# A minibinder against a TIGR03943 family putative permease subunit

The target is a TIGR03943 family putative permease subunit from Bacillaceae, and the binder is a minibinder of 93 residues. Each candidate below carries one or two swaps on the reference, which is the best design so far.

Target sequence: KGKKEFVTKENINLKDDDVLKGMEKIDNYPGEFTGKKLSFKGFVFRDDSSKKEQYFLFRFGIIHCVADSGVYGMLVKKPEGVEWKNDDWIQIEGEISTEFYQPFHANIPVLEVTKWNKVEQPKEQYVFRGAD

Starting binder sequence: MVIDVKEVIGKLIDEVEKEYKIEAKEAKEKFAKLAKIDISEEEIRKYPPKLKELLLKLFRALLKLNSSNEKDKEKILKEIIEILKEFIEEVNK

Modelled complex:
């Protein structure tokens, strides 16, 4: 039942109050979201753990204790000819697909970017999980 | 993708415990104390800016550790231990 939140939409625009829930659903049910449009805001993290440069956009997510808190986001396919630096803040829009991610030895959701722009770092970088 | 503190610290401890036993033990002890701290939305709003900054530093260090090679992991582990120590000291004041 909670699974159907977001899944019935073709365009998913995550804001600060629902980005944690949205990322959890996408991470838990990637097949249900493949082909859908997604937009959200996050900071850039460049992953150098493989031979190929890979980029994520993340938010800092707080649940209620440090142990269960962390970062929430997606692998993104950076557009050609664009330079994204670690800790840039980006508003992004793209299509959800999946891709094999070698460090996890698993397929994970990925965003095929269609639009993006740099934004200012939010004064409050944390986001919180809302009620179910 | 969700990368939470508990998962990353567990993996870190498993990877380094053989070679960096003292640092791994220290990280376990400090993490156990930190895991008990309530940082719910209502509580974190009461935190001074320094504590919020330390929590951000922790999350960033965990990301670096998760994507680092073996040679850099000892350095990042020591950074995490210092951040945990400073966070616990500030919370207890």
């Amino acid at each position: 039942k909670g699974k159907k939140e977001f899944v019935t939409k073709e365009n998913i625009n995550l804001k600060d109050d629902d980005v944690l829930k949205g990322m959890e659903k996408i991470d838990n049910y990637p097949g249900e979201f493949t082909g859908k449009k997604l937009s959200f805001k996050g900071f850039v993290f460049r992953d150098d753990s493989s031979k190929k440069e890979q980029y994520f956009l993340f938010r800092f997510g707080i649940i209620h204790c440090v142990a269960d808190s962390g970062v929430y986001g997606m692998l993104v396919k950076k557009p050609e000819g664009v330079e994204w630096k670690n800790d840039d803040w980006i508003q992004i829009e793209g299509e959800i697909s999946t891709e094999f991610y070698q460090p996890f030895h698993a397929n994970i959701p990925v965003l095929e970017v269609t639009k993006w722009n740099k934004v200012e770092q939010p004064k409050e970088q944390y986001v919180f999980r809302g009620a179910d | 993708m969700v990368i939470d503190v508990k998962e990353v610290i567990g993996k870190l401890i498993d990877e380094v415990e053989k070679e960096y036993k003292i640092e791994a033990k220290e990280a376990k002890e400090k993490f156990a104390k930190l895991a008990k701290i309530d940082i719910s939305e209502e509580e974190i709003r009461k935190y001074p800016p320094k504590l919020k900054e330390l929590l951000l530093k922790l999350f960033r260090a965990l990301l670096k550790l998760n994507s680092s090679n073996e040679k850099d992991k000892e350095k990042i582990l020591k950074e995490i231990i210092e951040i945990l120590k400073e966070f616990i000291e500030e919370v207890n004041k």

Every structure and every effect on binding described here comes from a prediction model; these are presumably sensible estimates, and nothing has been measured.

## The site and the starting interface

The target offers a greasy surface bordered by polar groups. Its strands present F43, F45, F56, F58, F60 and V71, and F104 adds another aromatic ring. Beside them runs a loop, H64 to S69, in which V66 and A67 are hydrophobic and D68 is acidic. A second segment, K123 to Y126, mixes charge, polarity and one aromatic ring.

The binder meets this surface with three elements. Its first strand (M1 to D4) pairs with the target's strand at V71 and G73 through backbone hydrogen bonds. Helix 1 starts beside the A67 loop. Helix 3 supplies most of the side chains, among them I44, L55, L56, F59 and L63, while helix 2 adds F31 and L34 next to A67 and V66.

## The far end of helix 3

The first candidate carries L63M. In the starting binder, L63 sits late in helix 3 and packs against the target's F43, F45, F58 and V71. Predicted binding is unchanged, so the reference stays as it was. M63 rests on the same four residues, probably because methionine is also hydrophobic and similar in size.

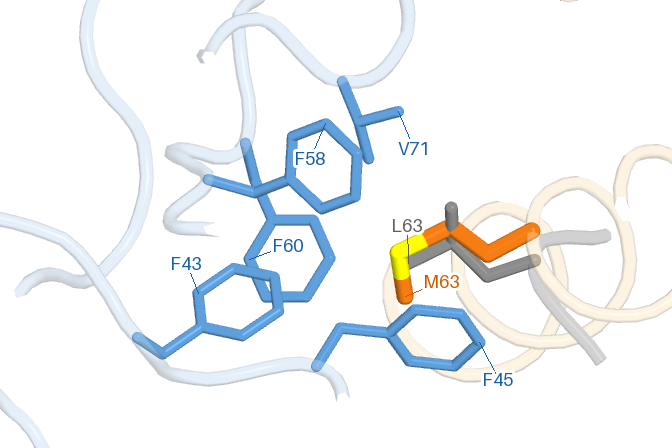
Close-up of L63M, with the old side chain in gray, the new one in orange and the target's F43, F45, F58, F60 and V71 in blue. Only one of the repeated predictions is pictured each time, with dashes for its possible hydrogen bonds; the text counts only contacts that most of the models share.

The next candidate pairs F31L + R60K. F31, in helix 2, packs on the target's A67; R60, in helix 3, lies on F60 and forms a salt bridge with D87. By the model the pair is harmless but no improvement, and the reference is kept. L31 loses its steady contact, while K60 keeps both of R60's. Lysine carries the same positive charge, which may explain why the salt bridge survives.

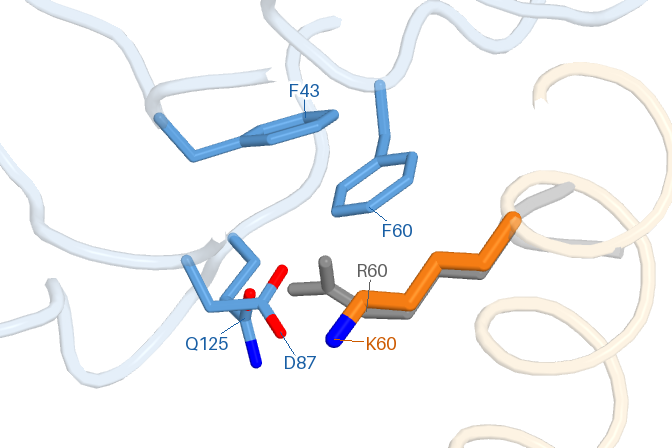
Close-up of R60K beside the target's F43, F60, D87 and Q125.

## Helix 1 and the core of helix 3

K6Y comes next. K6 opens helix 1, where its backbone hydrogen-bonds with the target's A67 and its side chain packs there and forms a salt bridge with D68. This candidate scores below the reference and is dropped. The model settles on no clear placement for it, so there are no new contacts to read. Tyrosine cannot form that salt bridge, which may matter in this pose.

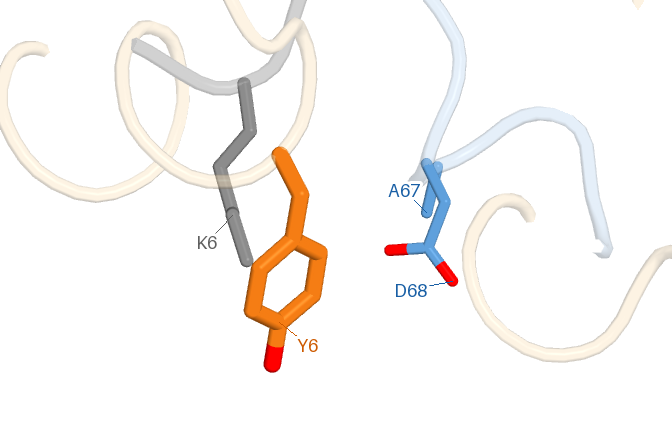
Close-up of K6Y near the target's A67 and D68.

E26R + F59L joins a helix 2 residue with no steady target contact to a central one: F59, in helix 3, packs on the target's F60, I62, S69, G70 and Y126. Computed binding goes down, and the reference stands. Again the predicted placement is too uncertain to give new contacts. Leucine is smaller than phenylalanine and has no ring, so it may fill this site less well, but the two swaps are not separated.

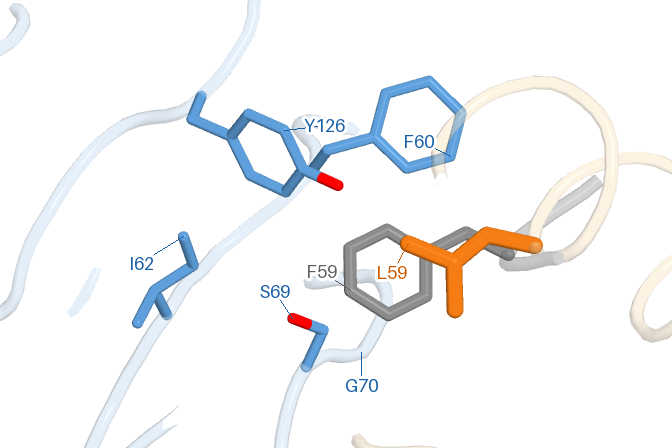
Close-up of F59L, with the target's F60, I62, S69, G70 and Y126.

L56F changes a neighbor in helix 3. L56 packs on the target's F60, Q125 and Y126, and its backbone hydrogen-bonds to Y126. Predicted binding comes out level with the reference, which is retained. The new phenylalanine still packs on F60 and Q125 and keeps the backbone hydrogen bond, but no longer packs on Y126. Both side chains are hydrophobic, which probably makes the exchange tolerable here.

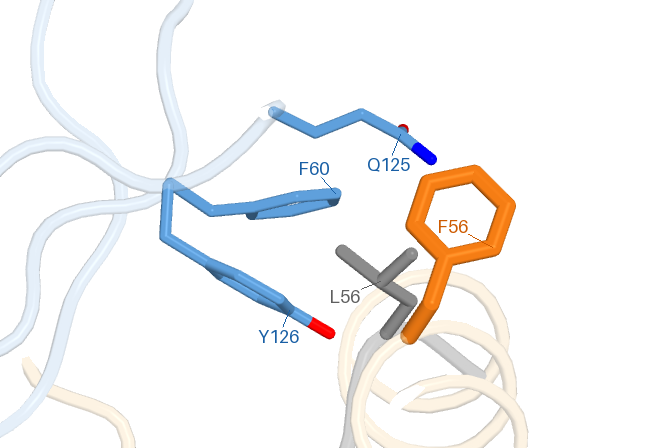
Close-up of L56F, showing the target's F60, Q125 and Y126.

## The first strand and the A67 loop

I3R alters the binder's first strand. I3 pairs with the target's V71 through the backbone and packs its side chain there too. The swap is predicted to be harmful, and the reference does not change. No trustworthy new pose emerges. The likely trouble is a charged side chain replacing a hydrophobic one beside V71.

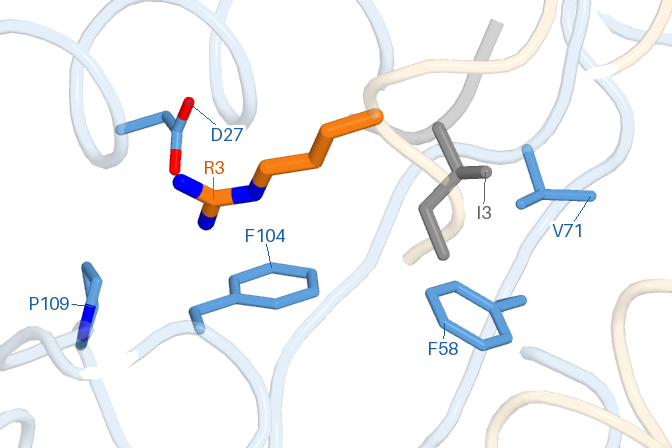
Close-up of I3R, the variant laid onto the earlier design's pose, with the target's D27, F58, V71, F104 and P109.

K6V + L55K returns to helix 1 and adds a swap in helix 3. K6 has the A67 and D68 contacts already described; L55 packs on the target's V66 and Y126. This candidate is much less likely to bind, by the model, and is set aside. Its placement is also unclear. K55 puts a charge where a greasy side chain had packed, a plausible cost, though V6 may share the blame.

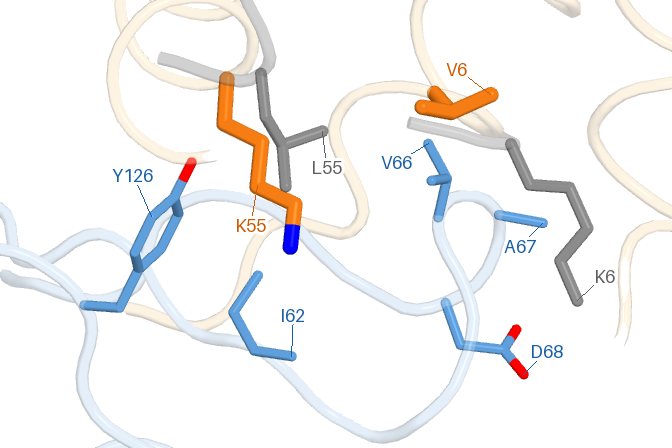
Close-up of K6V and L55K, the variant laid onto the earlier design's pose, near the target's I62, V66, A67, D68 and Y126.

D4T + D38H changes two acidic residues at the edge of the interface. D4, in the first strand, only grazes the target's A67, D68, S69 and G70; D38, in the loop before helix 3, just reaches H64. Predicted binding is improved, so this candidate becomes the new reference. T4 now packs on D68 and S69, and the side chain of H38 hydrogen-bonds to the backbone of H64. Removing a negative charge near the acidic D68 probably helps, but the pose shifts as well, and the two swaps cannot be credited separately. In the shifted pose K6 no longer bridges to D68.

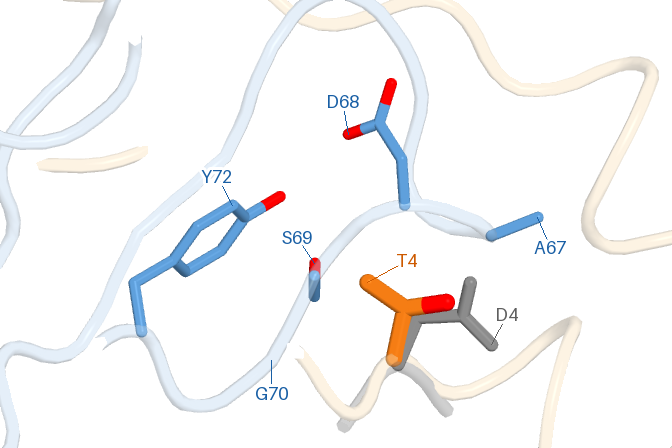
Close-up of D4T beside the target's A67, D68, S69, G70 and Y72.

## Helix 3 along the K123 to Y126 segment

K52Q + R60Y tests two long, positively charged side chains of helix 3. In the new reference, K52 packs on the target's F60, Q125 and Y126, while R60 packs on F45 and hydrogen-bonds to the backbone of R46. Computed binding goes down, and the reference is kept. Q52 retains only a backbone hydrogen bond to Y126; Y60 packs on F45 and D87 and hydrogen-bonds to D87. Glutamine is shorter than lysine, which may account for the packing lost at position 52.

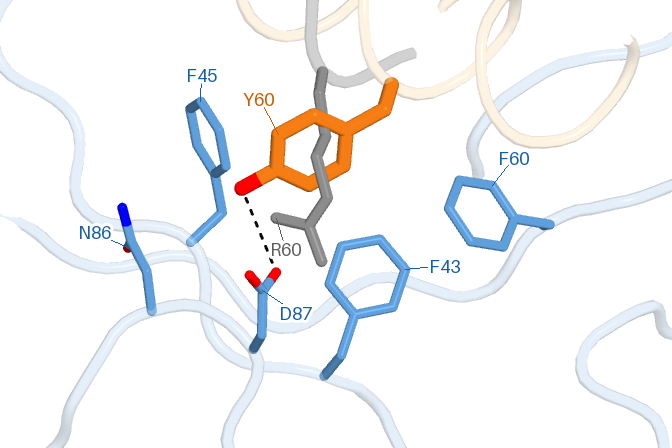
Close-up of R60Y, the old binder laid onto the new pose, with the target's F43, F45, F60, N86 and D87.

K52Q + R60K keeps the first of those swaps and changes the second. The residues replaced have the same contacts as before. This time the candidate scores far below the reference, which remains in place. Q52 again has just its backbone hydrogen bond, whereas K60 packs on F60 and forms a salt bridge with D87. The lost packing at position 52 is again a plausible cost, but the contacts do not show why this pair fares so badly.

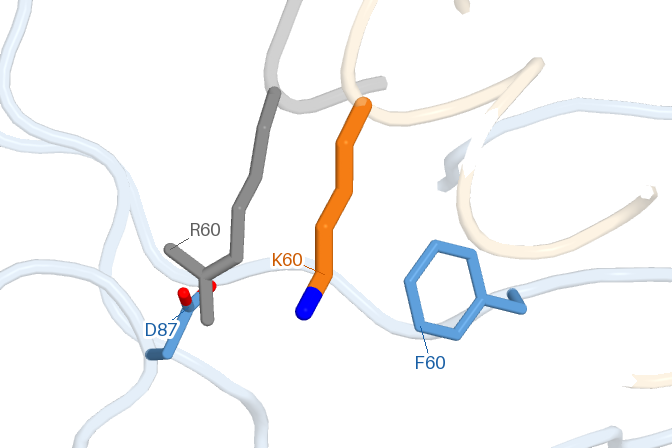
Close-up of R60K, the old binder laid onto the new pose, near the target's F60 and D87.

## Helix 1 in combination

K6E + L56F joins helix 1 to helix 3. K6 still packs on the target's A67 and pairs with its backbone; L56 now packs on F43, F45 and F60. The pair is predicted to be very harmful, and the reference stands. E6 keeps both A67 contacts. The phenylalanine at position 56 gives up F43 and F45 for Q125 and Y126, so its bulkier ring may not suit the place leucine holds in this pose.

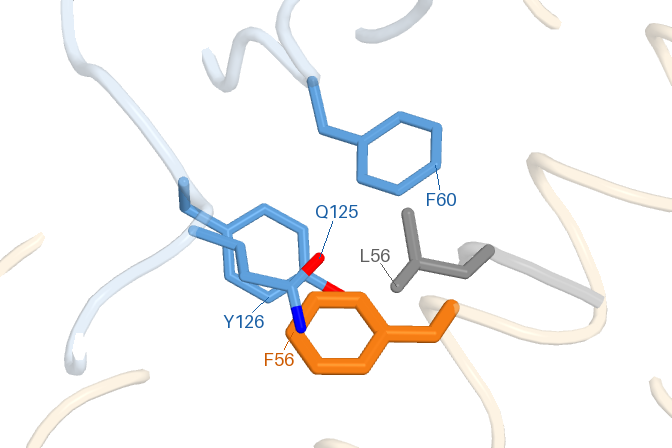
Close-up of L56F, the old binder laid onto the new pose, with the target's F60, Q125 and Y126.

K6Y + H38L touches helix 1 and the loop before helix 3. K6 has its two A67 contacts, and H38 its hydrogen bond to the backbone of H64. Predicted binding is greatly reduced, and the candidate is not carried forward. Y6 holds on to A67 in both ways, but L38 only brushes H64 and C65. Leucine's side chain cannot hydrogen-bond, a likely part of the loss, though the swaps were made together.

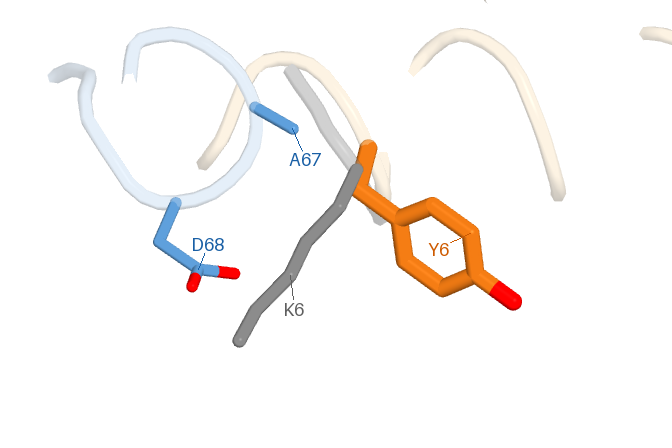
Close-up of K6Y, with the target's A67 and D68.

A35E + F59L combines a helix 2 residue that lightly touches the target's A67 with F59, which in this reference packs on F45, F56 and F58. The candidate scores below the reference and goes no further. E35 makes only faint contact with C65 and A67, while L59 packs on F60 and G70. As before, the smaller leucine may be a poor substitute for an aromatic ring among the target's phenylalanines, but A35E could contribute.

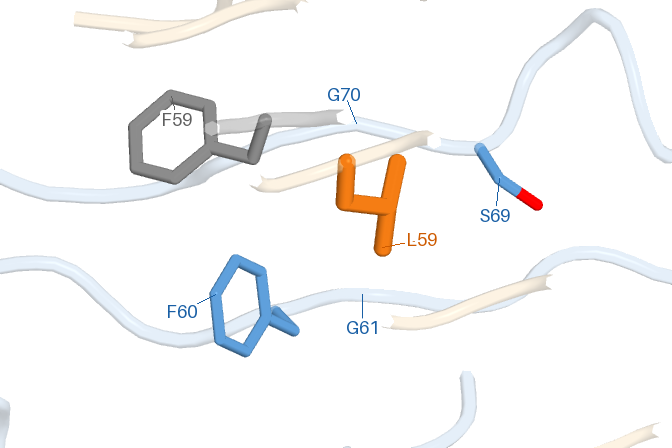
Close-up of F59L, the old binder laid onto the new pose, near the target's F60, G61, S69 and G70.

## Around S69 and Y126

L55H stands alone. L55, in the middle of helix 3, packs on the target's F60, S69, G70 and Y126. The model rates this candidate more likely to bind, and it becomes the reference. H55 keeps all four packing contacts and adds hydrogen bonds with S69 and Y126. Histidine's ring can both pack and hydrogen-bond, which suits a spot where greasy and polar groups meet.

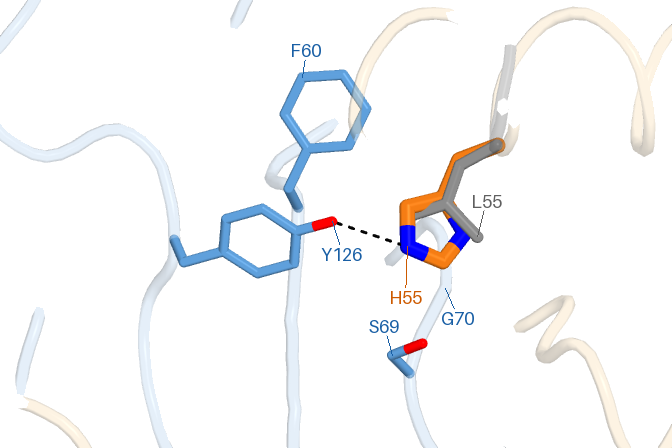
Close-up of L55H, showing the target's F60, S69, G70 and Y126.

F31Y, in helix 2, is also a single swap; F31 packs on the target's A67. Computed binding drops sharply, and the reference is unchanged. Y31 still packs on A67, so that contact does not explain the result. The added hydroxyl may be unwelcome in a hydrophobic setting.

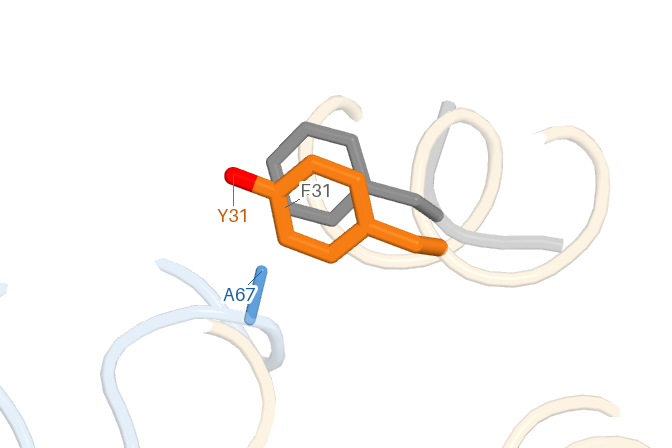
Close-up of F31Y beside the target's A67.

K6E + R60K revisits two positions. K6 pairs with and packs on the target's A67, and R60 packs on F45 and hydrogen-bonds to the backbone of R46. The candidate is far less likely to bind, by the model, so the reference is retained. E6 preserves its A67 contacts, and K60 trades R60's for packing on F60 and a salt bridge with D87. Elsewhere, V2 and T4 lose contacts, but nothing here clearly explains so large a fall.

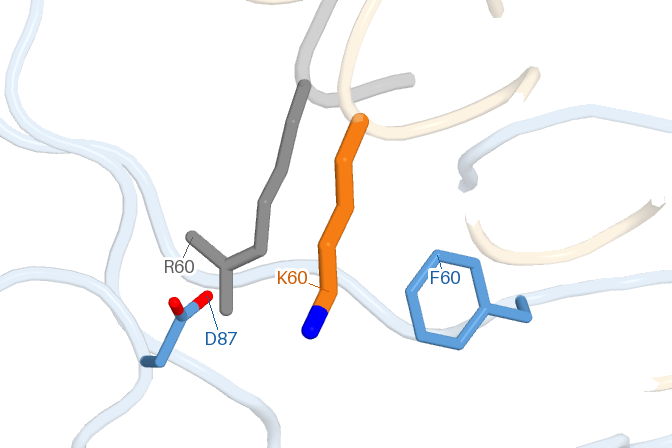
Close-up of R60K, the old binder laid onto the new pose, with the target's F60 and D87.

## Helix ends and neighbors

L34F + N66P affects helix 2 and the end of helix 3. L34 packs on the target's V66 and A67 and pairs with A67 through the backbone; the side chain of N66 hydrogen-bonds to the backbone of P103. Predicted binding is heavily reduced, and the reference holds. F34 keeps only V66, and P66 packs on F104 instead. Proline's side chain cannot replace the asparagine's hydrogen bond, one likely cost among several.

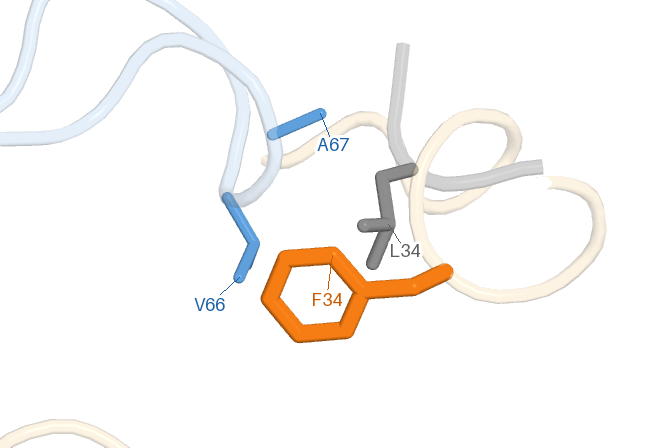
Close-up of L34F near the target's V66 and A67.

K6E + P48Q returns to helix 1 and adds a position early in helix 3. K6 has its familiar A67 contacts; P48 has no steady contact with the target. The pair scores above the reference and replaces it. E6 keeps the backbone pairing with A67 but not the packing. The side chain of Q48 hydrogen-bonds to the backbone of K123 and Q125 and packs on Q125 and Y126. A polar glutamine plausibly suits this segment better than proline, though no candidate tests either swap alone.

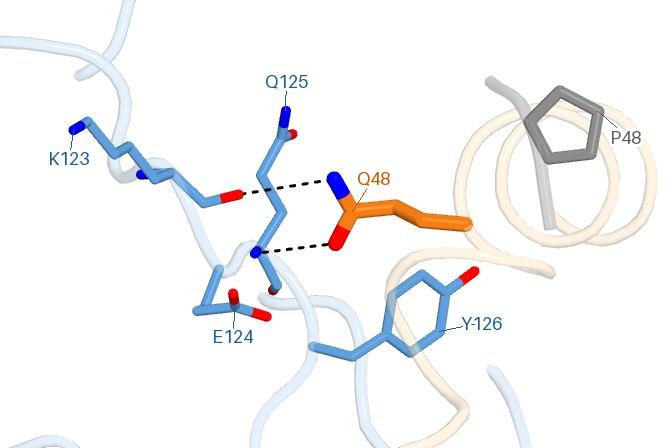
Close-up of P48Q, the old binder laid onto the new pose, with the target's K123, E124, Q125 and Y126.

L51F + F87L places two hydrophobic exchanges around the target's V66. L51, in helix 3, packs on V66 and Y126 and hydrogen-bonds to Y126 through its backbone; F87, in helix 4, packs on V66. Predicted binding is reduced, and the reference stays. F51 keeps all of L51's contacts, but L87 scarcely reaches V66. The smaller side chain at position 87 may be the weak point, though the pair leaves this open.

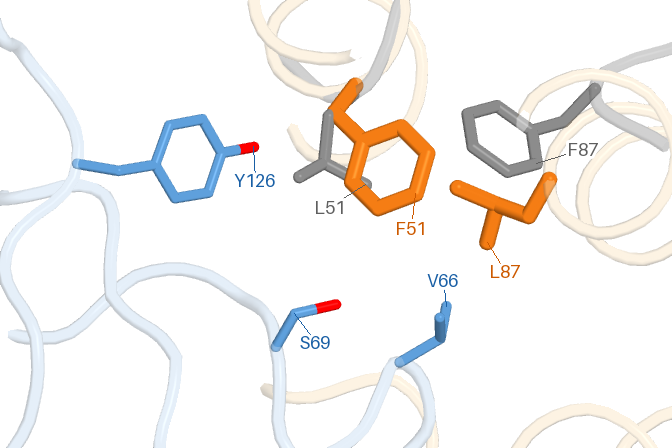
Close-up of L51F and F87L, with the target's V66, S69 and Y126.

## The resulting complex

The best design overall is the one that gained K6E + P48Q. It differs from the start by D4T, K6E, D38H, P48Q and L55H, and it scores far above the starting design.

Final binder sequence: MVITVEEVIGKLIDEVEKEYKIEAKEAKEKFAKLAKIHISEEEIRKYQPKLKELHLKLFRALLKLNSSNEKDKEKILKEIIEILKEFIEEVNK

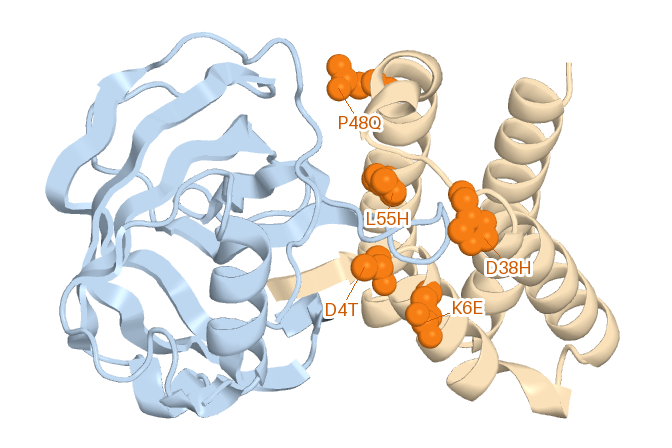
The whole final complex, with the target in pale blue, the binder in pale orange and the side chains that differ from the start as orange spheres.

## What this target wants from a binder

The predictions favor a first strand that pairs with the target at V71 and G73, with a hydrophobic residue at position 3; arginine there is predicted to be harmful. At position 4, threonine appears to suit the D68 and S69 edge better than aspartate, though it was tested only with D38H. Position 38 seems to favor a side chain that can hydrogen-bond to the backbone of H64.

Helix 3 carries most of the modelled interface. Position 55 gives the clearest lesson: histidine, which packs and hydrogen-bonds around S69 and Y126, is favored over leucine, while lysine fared badly alongside K6V. Position 59 seems to want phenylalanine, since both candidates with leucine there scored lower, each with a second swap. Lysine at 52 looks worth keeping for the same kind of reason. Position 63 accepts leucine or methionine in the starting design. At 56, phenylalanine was harmless at first but part of a much weaker pair later, so leucine is the safer choice.

Near the K123 to Y126 segment, glutamine at 48 is promising but unproven alone. Position 6 depends on context: glutamate appears in two much weaker pairs and in the best design, so its charge alone predicts little. Position 60 is similar, as lysine was harmless in one pair and present in two poor ones. In helix 2, phenylalanine at 31 is favored over tyrosine, while leucine there was tolerated with R60K.

What the predictions advise against is a charge placed on the greasy surface, the loss of a hydrogen bond at its polar rim, and the assumption that a swap harmless in one pose will stay harmless in the next.